Substitutions in an antibody Fv designed against a Paenibacillus DUF3806 protein

The target is a DUF3806 domain-containing protein from Paenibacillus: MEAYSLHEMVVHHTKLAIQIAETMGHTLDFSSESIHRVEDILDNYANDYTSHDDMIKPLDREVWPIAAIWGTYVGEVMRMELGERCSWEAVEGGYLLDAQGAKANPILKAFKRIVNGPEDNIFSFYDIIGKKMREHLN

The starting Fv, with VH and VL each numbered sequentially: VH: QITLKESGPTLVKPTQTLTLTCTVSGFSLTRYDVHWIRQPPGKALEWLGVISAEELEIYNAAFMSRLTITKDNSKNQVVLTMNNMDPVDTATYYCARSSQTLWYLEYWGQGTLVTVSS VL: DIQMTQSPSSLSASVGDRVTITCKASQDIDDELAWYQQKPGKAPKLLIYDATSRFTGVPDRFSGSGYGTDFTFTISSLQPEDIATYFCQQDKSTPLTFGQGTKLEIK

Here is the predicted structure of the unmutated complex.
Amino acid sequence: MEAYSLHEMVVHHTKLAIQIAETMGHTLDFSSESIHRVEDILDNYANDYTSHDDMIKPLDREVWPIAAIWGTYVGEVMRMELGERCSWEAVEGGYLLDAQGAKANPILKAFKRIVNGPEDNIFSFYDIIGKKMREHLN
Amino acid sequence: QITLKESGPTLVKPTQTLTLTCTVSGFSLTRYDVHWIRQPPGKALEWLGVISAEELEIYNAAFMSRLTITKDNSKNQVVLTMNNMDPVDTATYYCARSSQTLWYLEYWGQGTLVTVSS
Amino acid sequence: DIQMTQSPSSLSASVGDRVTITCKASQDIDDELAWYQQKPGKAPKLLIYDATSRFTGVPDRFSGSGYGTDFTFTISSLQPEDIATYFCQQDKSTPLTFGQGTKLEIK
């Protein structure tokens, strides 16, 4: 039951990511290049987030659903590249990628990209963490 | 000016949980990775795990059932928690810094000897 | 896991001697190897990374070479302060693994 629910979470969020990105003029095709497009999309959310007065800034609970969309897409690209030994894992408070004990959190990273800005660049995360997870599997 | 310092108990009884804190200075935990390593008396160094600037966690499989590494970026602290300690876990415990891409251990704490005995 | 095997396990030499220590990896690690110096009761210090590159502040007498599985660490002219145990470490894959060490003593 829980594994079935996790699969639906991944499918739902990746479909949303592709659909929303298309309305913004971006194609998300699960390529490594598409992660740069997600970075551009997250930059728009981050600029909107920082443009608000502190009194009217979105609450964390309003940002997390957005981060789940884009972070799940990035995580799924990473999972596909890492192969069968990488899977999504439900944990208290969220979802992680696990590659035989190497655990990464692309959803948290997308959240940080929105609230902190470019210092939490999602492509750098994808590239660096993806390499470390591949090295762990080899 | 870069420093790491391990702190916590130096004596632990078998079955107890060890908690060690690595306090860092001169660099940000948002930009560098911190590793935990131990050295049993007279023996080789053993890598325990890493927590990265990007919150990647990797544990040595030999320890991962009882090992957790966490951090608080704002407090400049990385915390090692190791459950079910045994006399064979007696060692000097170190934290060490690396870059995000190259895991050579550039700067080490002075280490803390943890003795596990009745 | 990648095993790192050092040779010799201990070594005795005179001041001014050329000292050579070897490290063998159980599989190809390209140039992803570091050398450390550890004095008694102290933490290790990084000397060499990427098999051949000296870390900041490391004297010229320390050098490294090798690629693949066989690596060499050299002290060109041994100084009294070089008494220590020396370790190699691979960064090719996790877990990070260390050689068992080479204890260097002065005759």
């Amino acid at each position: 039951m829980e594994a079935y629910s996790l699969h639906e979470m991944v499918v739902h969020h990746t479909k949303l990511a592709i659909q929303i990105a298309e309305t913004m003029g971006h194609t998300l095709d699960f390529s490594s290049e598409s992660i740069h497009r997600v970075e551009d999309i997250l930059d728009n959310y981050a600029n909107d987030y920082t443009s608000h007065d502190d009194m009217i800034k979105p609450l964390d609970r309003e940002v997390w659903p957005i981060a789940a969309i884009w972070g799940t897409y990035v995580g799924e690209v990473m999972r596909m590249e890492l192969g069968e030994r990488c899977s999504w894992e439900a944990v208290e408070g969220g979802y992680l990628l696990d590659a035989q004990g190497a655990k990464a959190n692309p959803i948290l990273k997308a959240f940080k990209r929105i609230v902190n800005g470019p210092e939490d660049n999602i492509f750098s995360f994808y590239d660096i963490i993806g390499k470390k997870m591949r090295e762990h599997l080899n | 000016q870069i420093t790491l310092k391990e702190s916590g108990p130096t004596l632990v009884k078998p079955t107890q949980t060890l908690t060690l804190t690595c306090t860092v200075s001169g660099f940000s935990l948002t930009r560098y990775d911190v590793h935990w390593i131990r050295q049993p008396p007279g023996k080789a160094l053993e890598w325990l795990g890493v927590i990265s600037a990007e919150e990647l966690e990797i544990y040595n499989a030999a320890f991962m059932s009882r090992l957790t590494i966490t951090k608080d970026n704002s407090k400049n602290q990385v915390v090692l928690t190791m459950n079910n300690m045994d006399p064979v876990d007696t060692a000097t415990y170190y934290c060490a810094r690396s870059s995000q891409t190259l895991w050579y251990l550039e700067y080490w704490g002075q280490g803390t000897l943890v003795t596990v005995s009745s | 896991d990648i095993q790192m095997t050092q040779s010799p396990s201990s070594l005795s030499a005179s001041v001014g001697d050329r000292v050579t220590i070897t490290c063998k990896a159980s599989q190809d690690i390209d140039d992803e190897l570091a050398w450390y110096q550890q004095k008694p009761g102290k933490a290790p210090k990084l000397l060499i990374y990427d098999a051949t590159s000296r870390f900041t502040g490391v004297p010229d007498r320390f050098s490294g070479s090798g690629y693949g599985t066989d690596f060499t660490f050299t002290i060109s002219s041994l100084q009294p302060e070089d008494i220590a145990t020396y370790f190699c470490q691979q960064d090719k894959s996790t877990p990070l693994t260390f050689g068992q060490g080479t204890k260097l003593e002065i005759k």

Every structure and every verdict on binding here comes from prediction rather than measurement.

Modeling suggests that, with VH Thr101 to Arg, VL Asp91 to Asn and VL Ser93 to Asp, the binder loses much of its affinity relative to the starting design, which serves as the reference. VH Arg101 keeps the threonine's contact with target Ile128 and its backbone hydrogen bond to target Lys132, and adds a salt bridge to target Asp127. VL residue 91 has no lasting contact in either form, while VL Asp93 grazes target Asn138 and, like the serine, Glu135. Repulsion from that glutamate may contribute, but the contacts do not explain so large a loss.

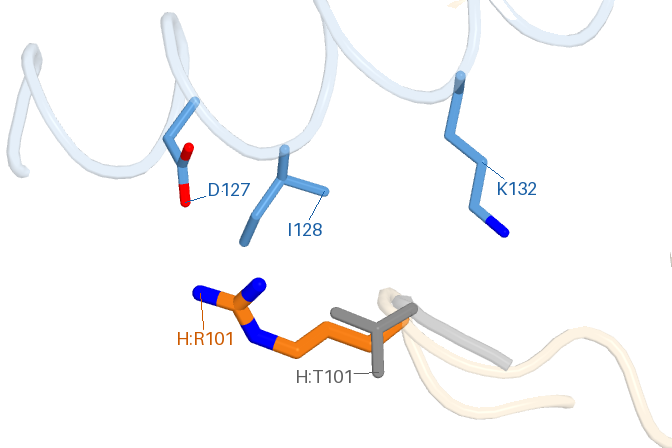
VH Thr101 to Arg, with the old side chain in gray, the new one in orange, and target Asp127, Ile128 and Lys132 in blue. Only one of the repeated predictions is pictured each time, with dashes for its possible hydrogen bonds; the description keeps to bonds found in a majority of the models.

When VH Leu56 to Arg and VH Tyr59 to Ile are put into the reference, predicted affinity falls sharply. Leu56, in CDR-H2, nestles among target Ala102, Ala104, Ile129, Lys132 and Met133, whereas Tyr59 only brushes target Gly101. The variant cannot be placed reliably on the target. A plausible reason is that this largely nonpolar pocket accommodates a long, charged arginine poorly.

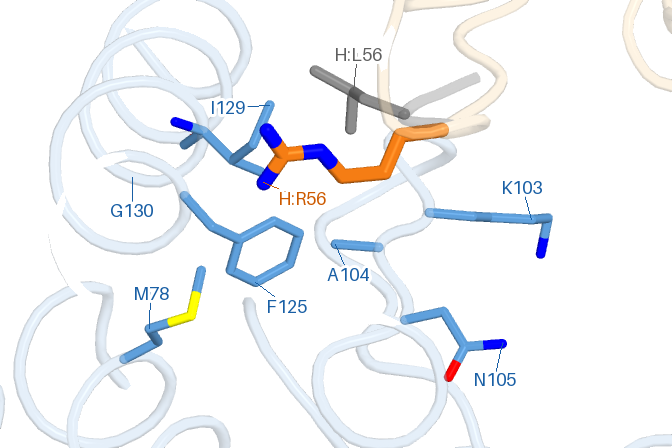
VH Leu56 to Arg, overlaid on the reference pose, with target residues including Ala104, Phe125 and Ile129.

Pairing VL Lys92 to Arg with VL Thr94 to Tyr makes predicted binding much weaker. In the reference CDR-L3, Lys92 scarcely reaches target Glu135, while Thr94 hydrogen-bonds to target His136. No dependable complex emerges for the variant. Tyrosine carries its hydroxyl much farther from the backbone than threonine does, so it may be unable to reproduce that bond.

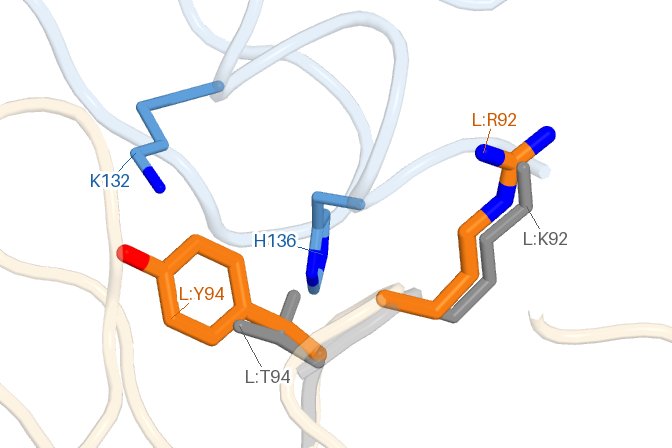
VL Thr94 to Tyr and Lys92 to Arg, overlaid on the reference pose, with target Lys132 and His136.

Bearing VH Gln100 to Ser and VH Thr101 to Glu, the binder is predicted to bind about as strongly as before, and the reference stands. In CDR-H3, both positions lose touch with target Ile128, but Ser100 still skims target Lys132 and Glu101 retains the backbone hydrogen bond to it. Contact with Ile128 therefore appears dispensable.

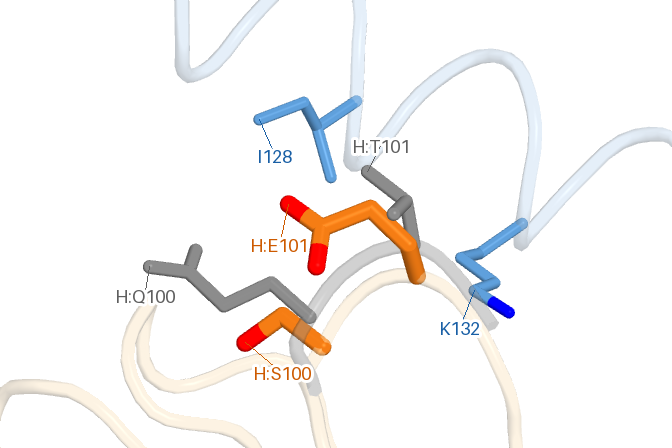
VH Thr101 to Glu and Gln100 to Ser, with target Ile128 and Lys132.

Modeling suggests that VH Thr101 to Met with VL Thr94 to His costs the binder a great deal of affinity. The VH threonine meets target Ile128 and Lys132, and the VL threonine bonds to target His136; the new model is too uncertain to assign contacts. Since VH position 101 has already tolerated glutamate, suspicion leans toward the bulky ring at VL position 94, although neither substitution is tested alone.

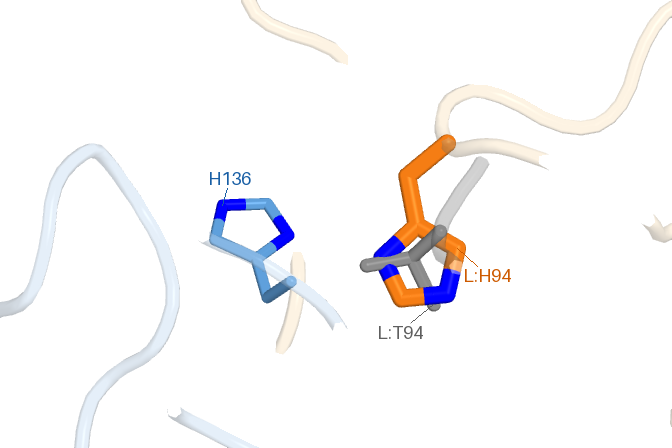
VL Thr94 to His, with target His136.

When VL Ser93 to Arg and VL Thr94 to Ile are introduced, computed affinity drops steeply. Ser93 has only a glancing contact with target Glu135, and the variant's position is again unresolved. Isoleucine is branched like threonine but lacks its hydroxyl, so loss of the hydrogen bond to target His136 is a reasonable explanation, with the arginine a possible contributor.

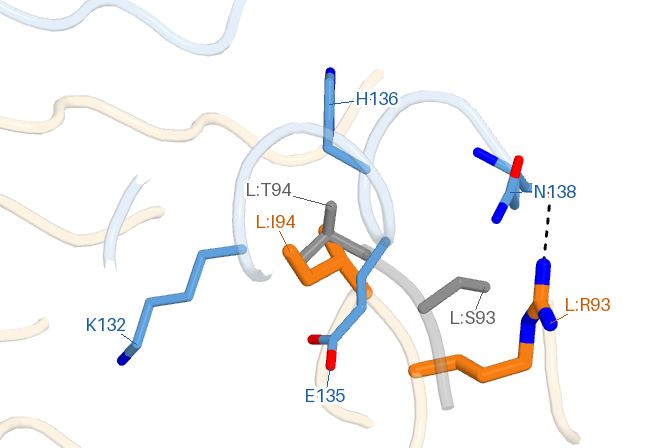
VL Thr94 to Ile and Ser93 to Arg, with target Lys132, Glu135, His136 and Asn138.

Combining VH Leu56 to Asp with VH Gln100 to Thr makes modeled binding far weaker. Gln100 lies only loosely against target Ile128 and Lys132, so the leucine is the likelier loss, though there is no trustworthy structure to inspect. Aspartate would have to shed water to enter the pocket by target Ile129 and Met133, which seems to welcome neither sign of charge.

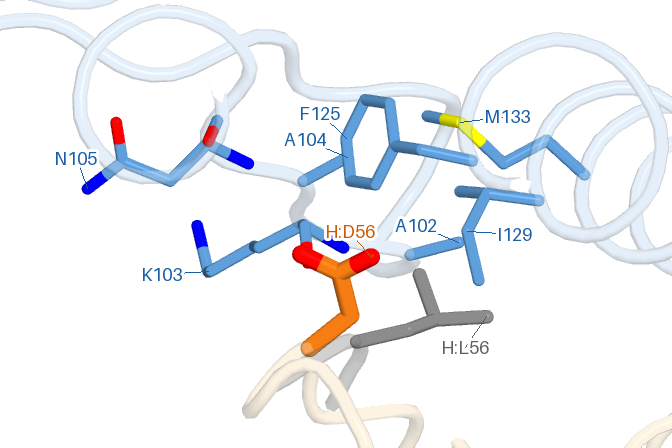
VH Leu56 to Asp, overlaid on the reference pose, with target residues including Ala102, Ala104, Ile129 and Met133.

Bearing VH Ser52 to Asp, VH Glu55 to Tyr and VH Thr101 to Ser, the binder is expected to bind more strongly, and this variant becomes the reference. Where Ser52 merely grazes target Ile129, Asp52 forms a salt bridge with target Lys132. Tyr55 still rests against target Leu108 but gives up the salt bridge to target Lys112, which VH Glu54 takes over. Ser101 loses the threonine's contacts, while target Lys132 gains a salt bridge from VH Asp33 and a backbone hydrogen bond with VH Gln100. Better pairing of this lysine probably helps, but the gain belongs to the substitutions jointly.

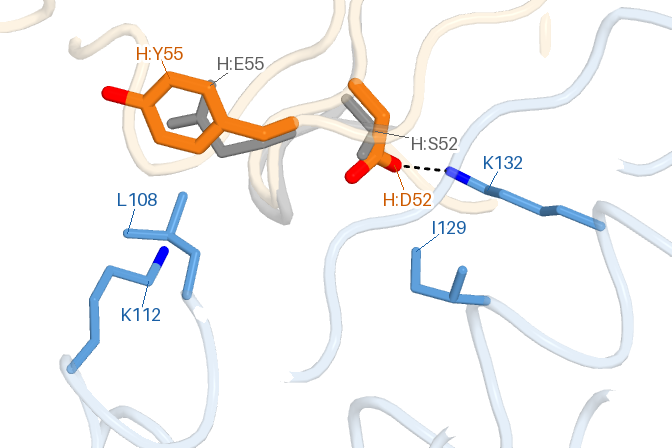
VH Glu55 to Tyr and Ser52 to Asp, with target Leu108, Lys112, Ile129 and Lys132.

Modeling suggests that, with VH Arg31 to Asp and VH Ala53 to Pro, the binder gains affinity, and both substitutions pass into the reference. Neither position holds a steady contact before or after, and VH Trp103 ceases to lean on target Lys132, so the contacts leave the gain unexplained. Proline may stiffen CDR-H2, and a more negative CDR-H1 may suit the lysine-rich site from a distance.

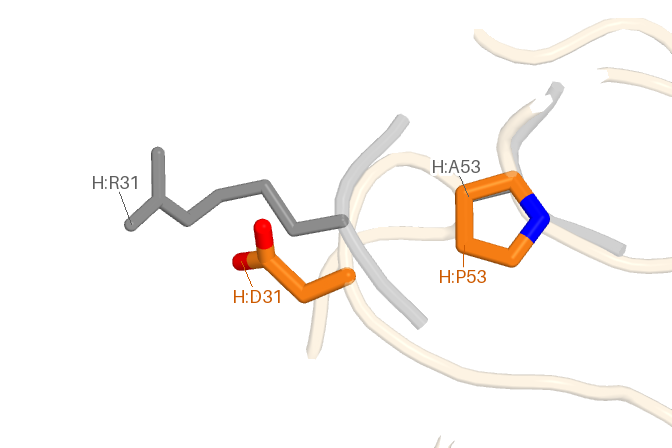
VH Ala53 to Pro and Arg31 to Asp, with no target residue near enough to draw.

When VH Leu56 to Ala, VH Gln100 to Ile and VL Phe55 to Tyr enter this reference, predicted affinity falls greatly. Beforehand, Leu56 fills its pocket, Gln100 has a backbone hydrogen bond to target Lys132, and Phe55, in CDR-L2, makes no persistent contact. Afterward, no binding arrangement is convincing. Alanine would leave much of the pocket empty, suggesting that size matters there as well as nonpolar character.

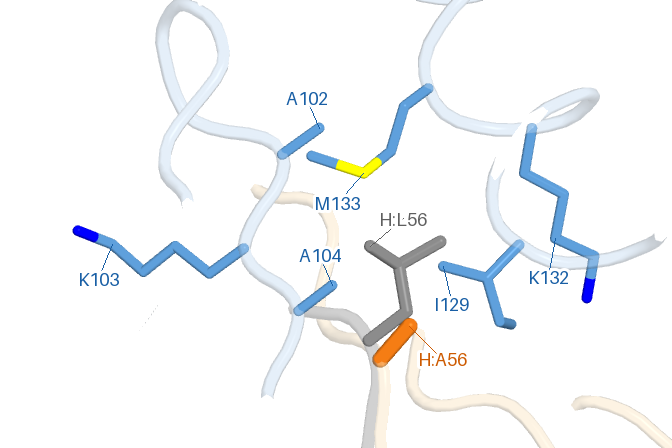
VH Leu56 to Ala, with target Ala102, Lys103, Ala104, Ile129, Lys132 and Met133.

VH Asp52 to Gln together with VL Thr94 to Ser makes computed binding much weaker. Gln52 offers target Lys132 a hydrogen bond in place of a salt bridge, and the lysine also loses its bonds with VH Asp33 and VH Gln100. VL Ser94, despite its hydroxyl, only brushes target His136, perhaps because threonine's methyl group helps orient the side chain. Both polar anchors are disturbed, and their shares of the loss cannot be separated.

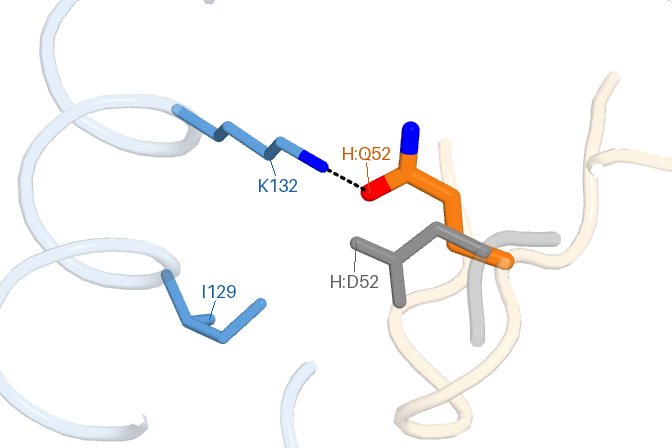
VH Asp52 to Gln, with target Ile129 and Lys132.

Bearing VH Gln100 to Glu and VL Asp91 to Tyr, the binder is predicted to hold the target more tightly, and the variant becomes the reference. Glu100 has only slight contact with target Lys132 in place of the backbone hydrogen bond, and VL residue 91 still has no steady partner. The VH Asp33 salt bridge disappears, as does a contact between VH Leu56 and target Lys103. These changes do not account for the improvement, though longer-range attraction between Glu100 and target Lys132 might contribute.

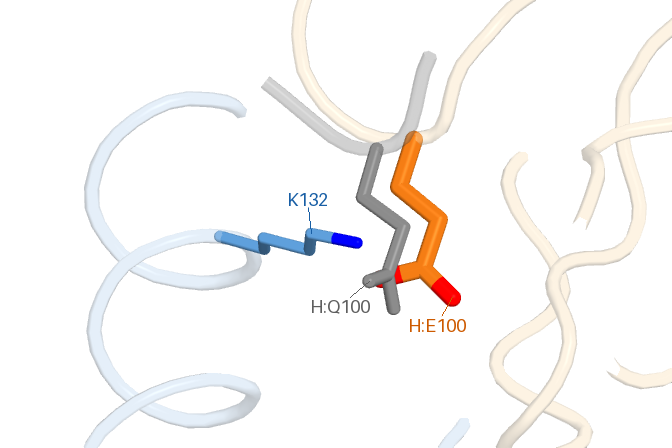
VH Gln100 to Glu, with target Lys132.

Modeling suggests that VH Tyr55 to Lys, VH Leu56 to Val and VL Thr94 to Lys bring a large loss of affinity. In the reference, Tyr55 covers target Leu108, Leu56 sits against target Ala104, Ile129 and Lys132, and Thr94 bonds to target His136. The variant finds no well-defined placement. Valine may be too short for the pocket, and the added lysines may be repelled by an already basic surface.

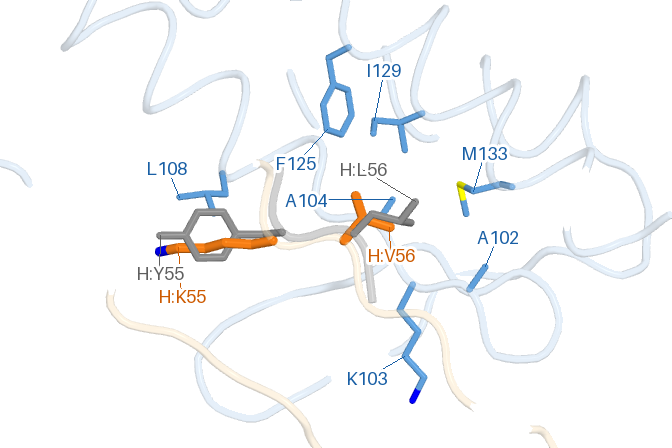
VH Leu56 to Val and Tyr55 to Lys, overlaid on the reference pose, with target residues including Ala104, Leu108 and Ile129.

When VH Glu100 to Ile and VL Phe55 to Tyr are put into the reference, predicted affinity falls. Ile100 turns the light contact with target Lys132 back into a backbone hydrogen bond, and the VH Asp33 salt bridge returns, while VL residue 55 remains without steady contact. The restored bonds cannot explain a decline, which would instead fit a benefit from negative charge at VH position 100. An effect of the tyrosine is not excluded.

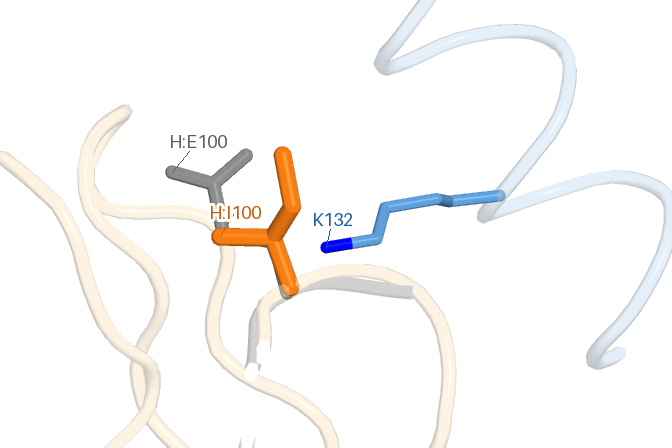
VH Glu100 to Ile, with target Lys132.

The best design overall carries VH Asp31, Asp52, Pro53, Tyr55, Glu100 and Ser101 with VL Tyr91. Its interface is modeled with confidence, and its predicted binding is far stronger than that of the starting Fv.

Its sequence: VH: QITLKESGPTLVKPTQTLTLTCTVSGFSLTDYDVHWIRQPPGKALEWLGVIDPEYLEIYNAAFMSRLTITKDNSKNQVVLTMNNMDPVDTATYYCARSSESLWYLEYWGQGTLVTVSS VL: DIQMTQSPSSLSASVGDRVTITCKASQDIDDELAWYQQKPGKAPKLLIYDATSRFTGVPDRFSGSGYGTDFTFTISSLQPEDIATYFCQQYKSTPLTFGQGTKLEIK

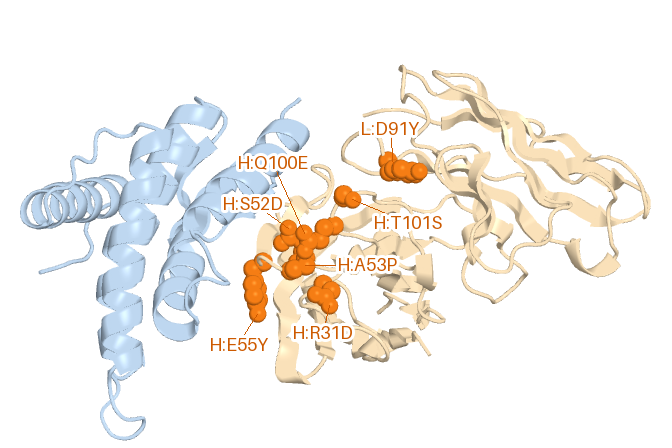
The whole final complex, with the target in pale blue, the binder in pale orange and the side chains that differ from the start as orange spheres.

The predictions favor an interface carried mainly by CDR-H2, with acidic side chains around a nonpolar center. VH Leu56 lies against target Ala104, Ile129 and Lys132, while VH Asp52 pairs with target Lys132 and VH Glu54 with target Lys109 and Lys112, despite the nearby target Asp120. VH Tyr55 supplies nonpolar surface for target Leu108, VH Ile58 for target Ala102 and His136, and the framework residue VH Met64 for target Gln100 and Gly101. VH Glu57 and Tyr59 bond backbone to backbone with target Lys103 and Gly101, respectively. Beyond that loop, the models favor threonine at VL position 94 for its hydrogen bond to target His136, and possibly an acid at VH position 100.

They disfavor charged or smaller residues at VH position 56, replacement of VH Asp52 or VL Thr94, and added arginine or lysine around the interface, although each of these lessons rests on substitutions made in combination. An extra salt bridge or hydrogen bond does not by itself ensure stronger predicted binding to this target.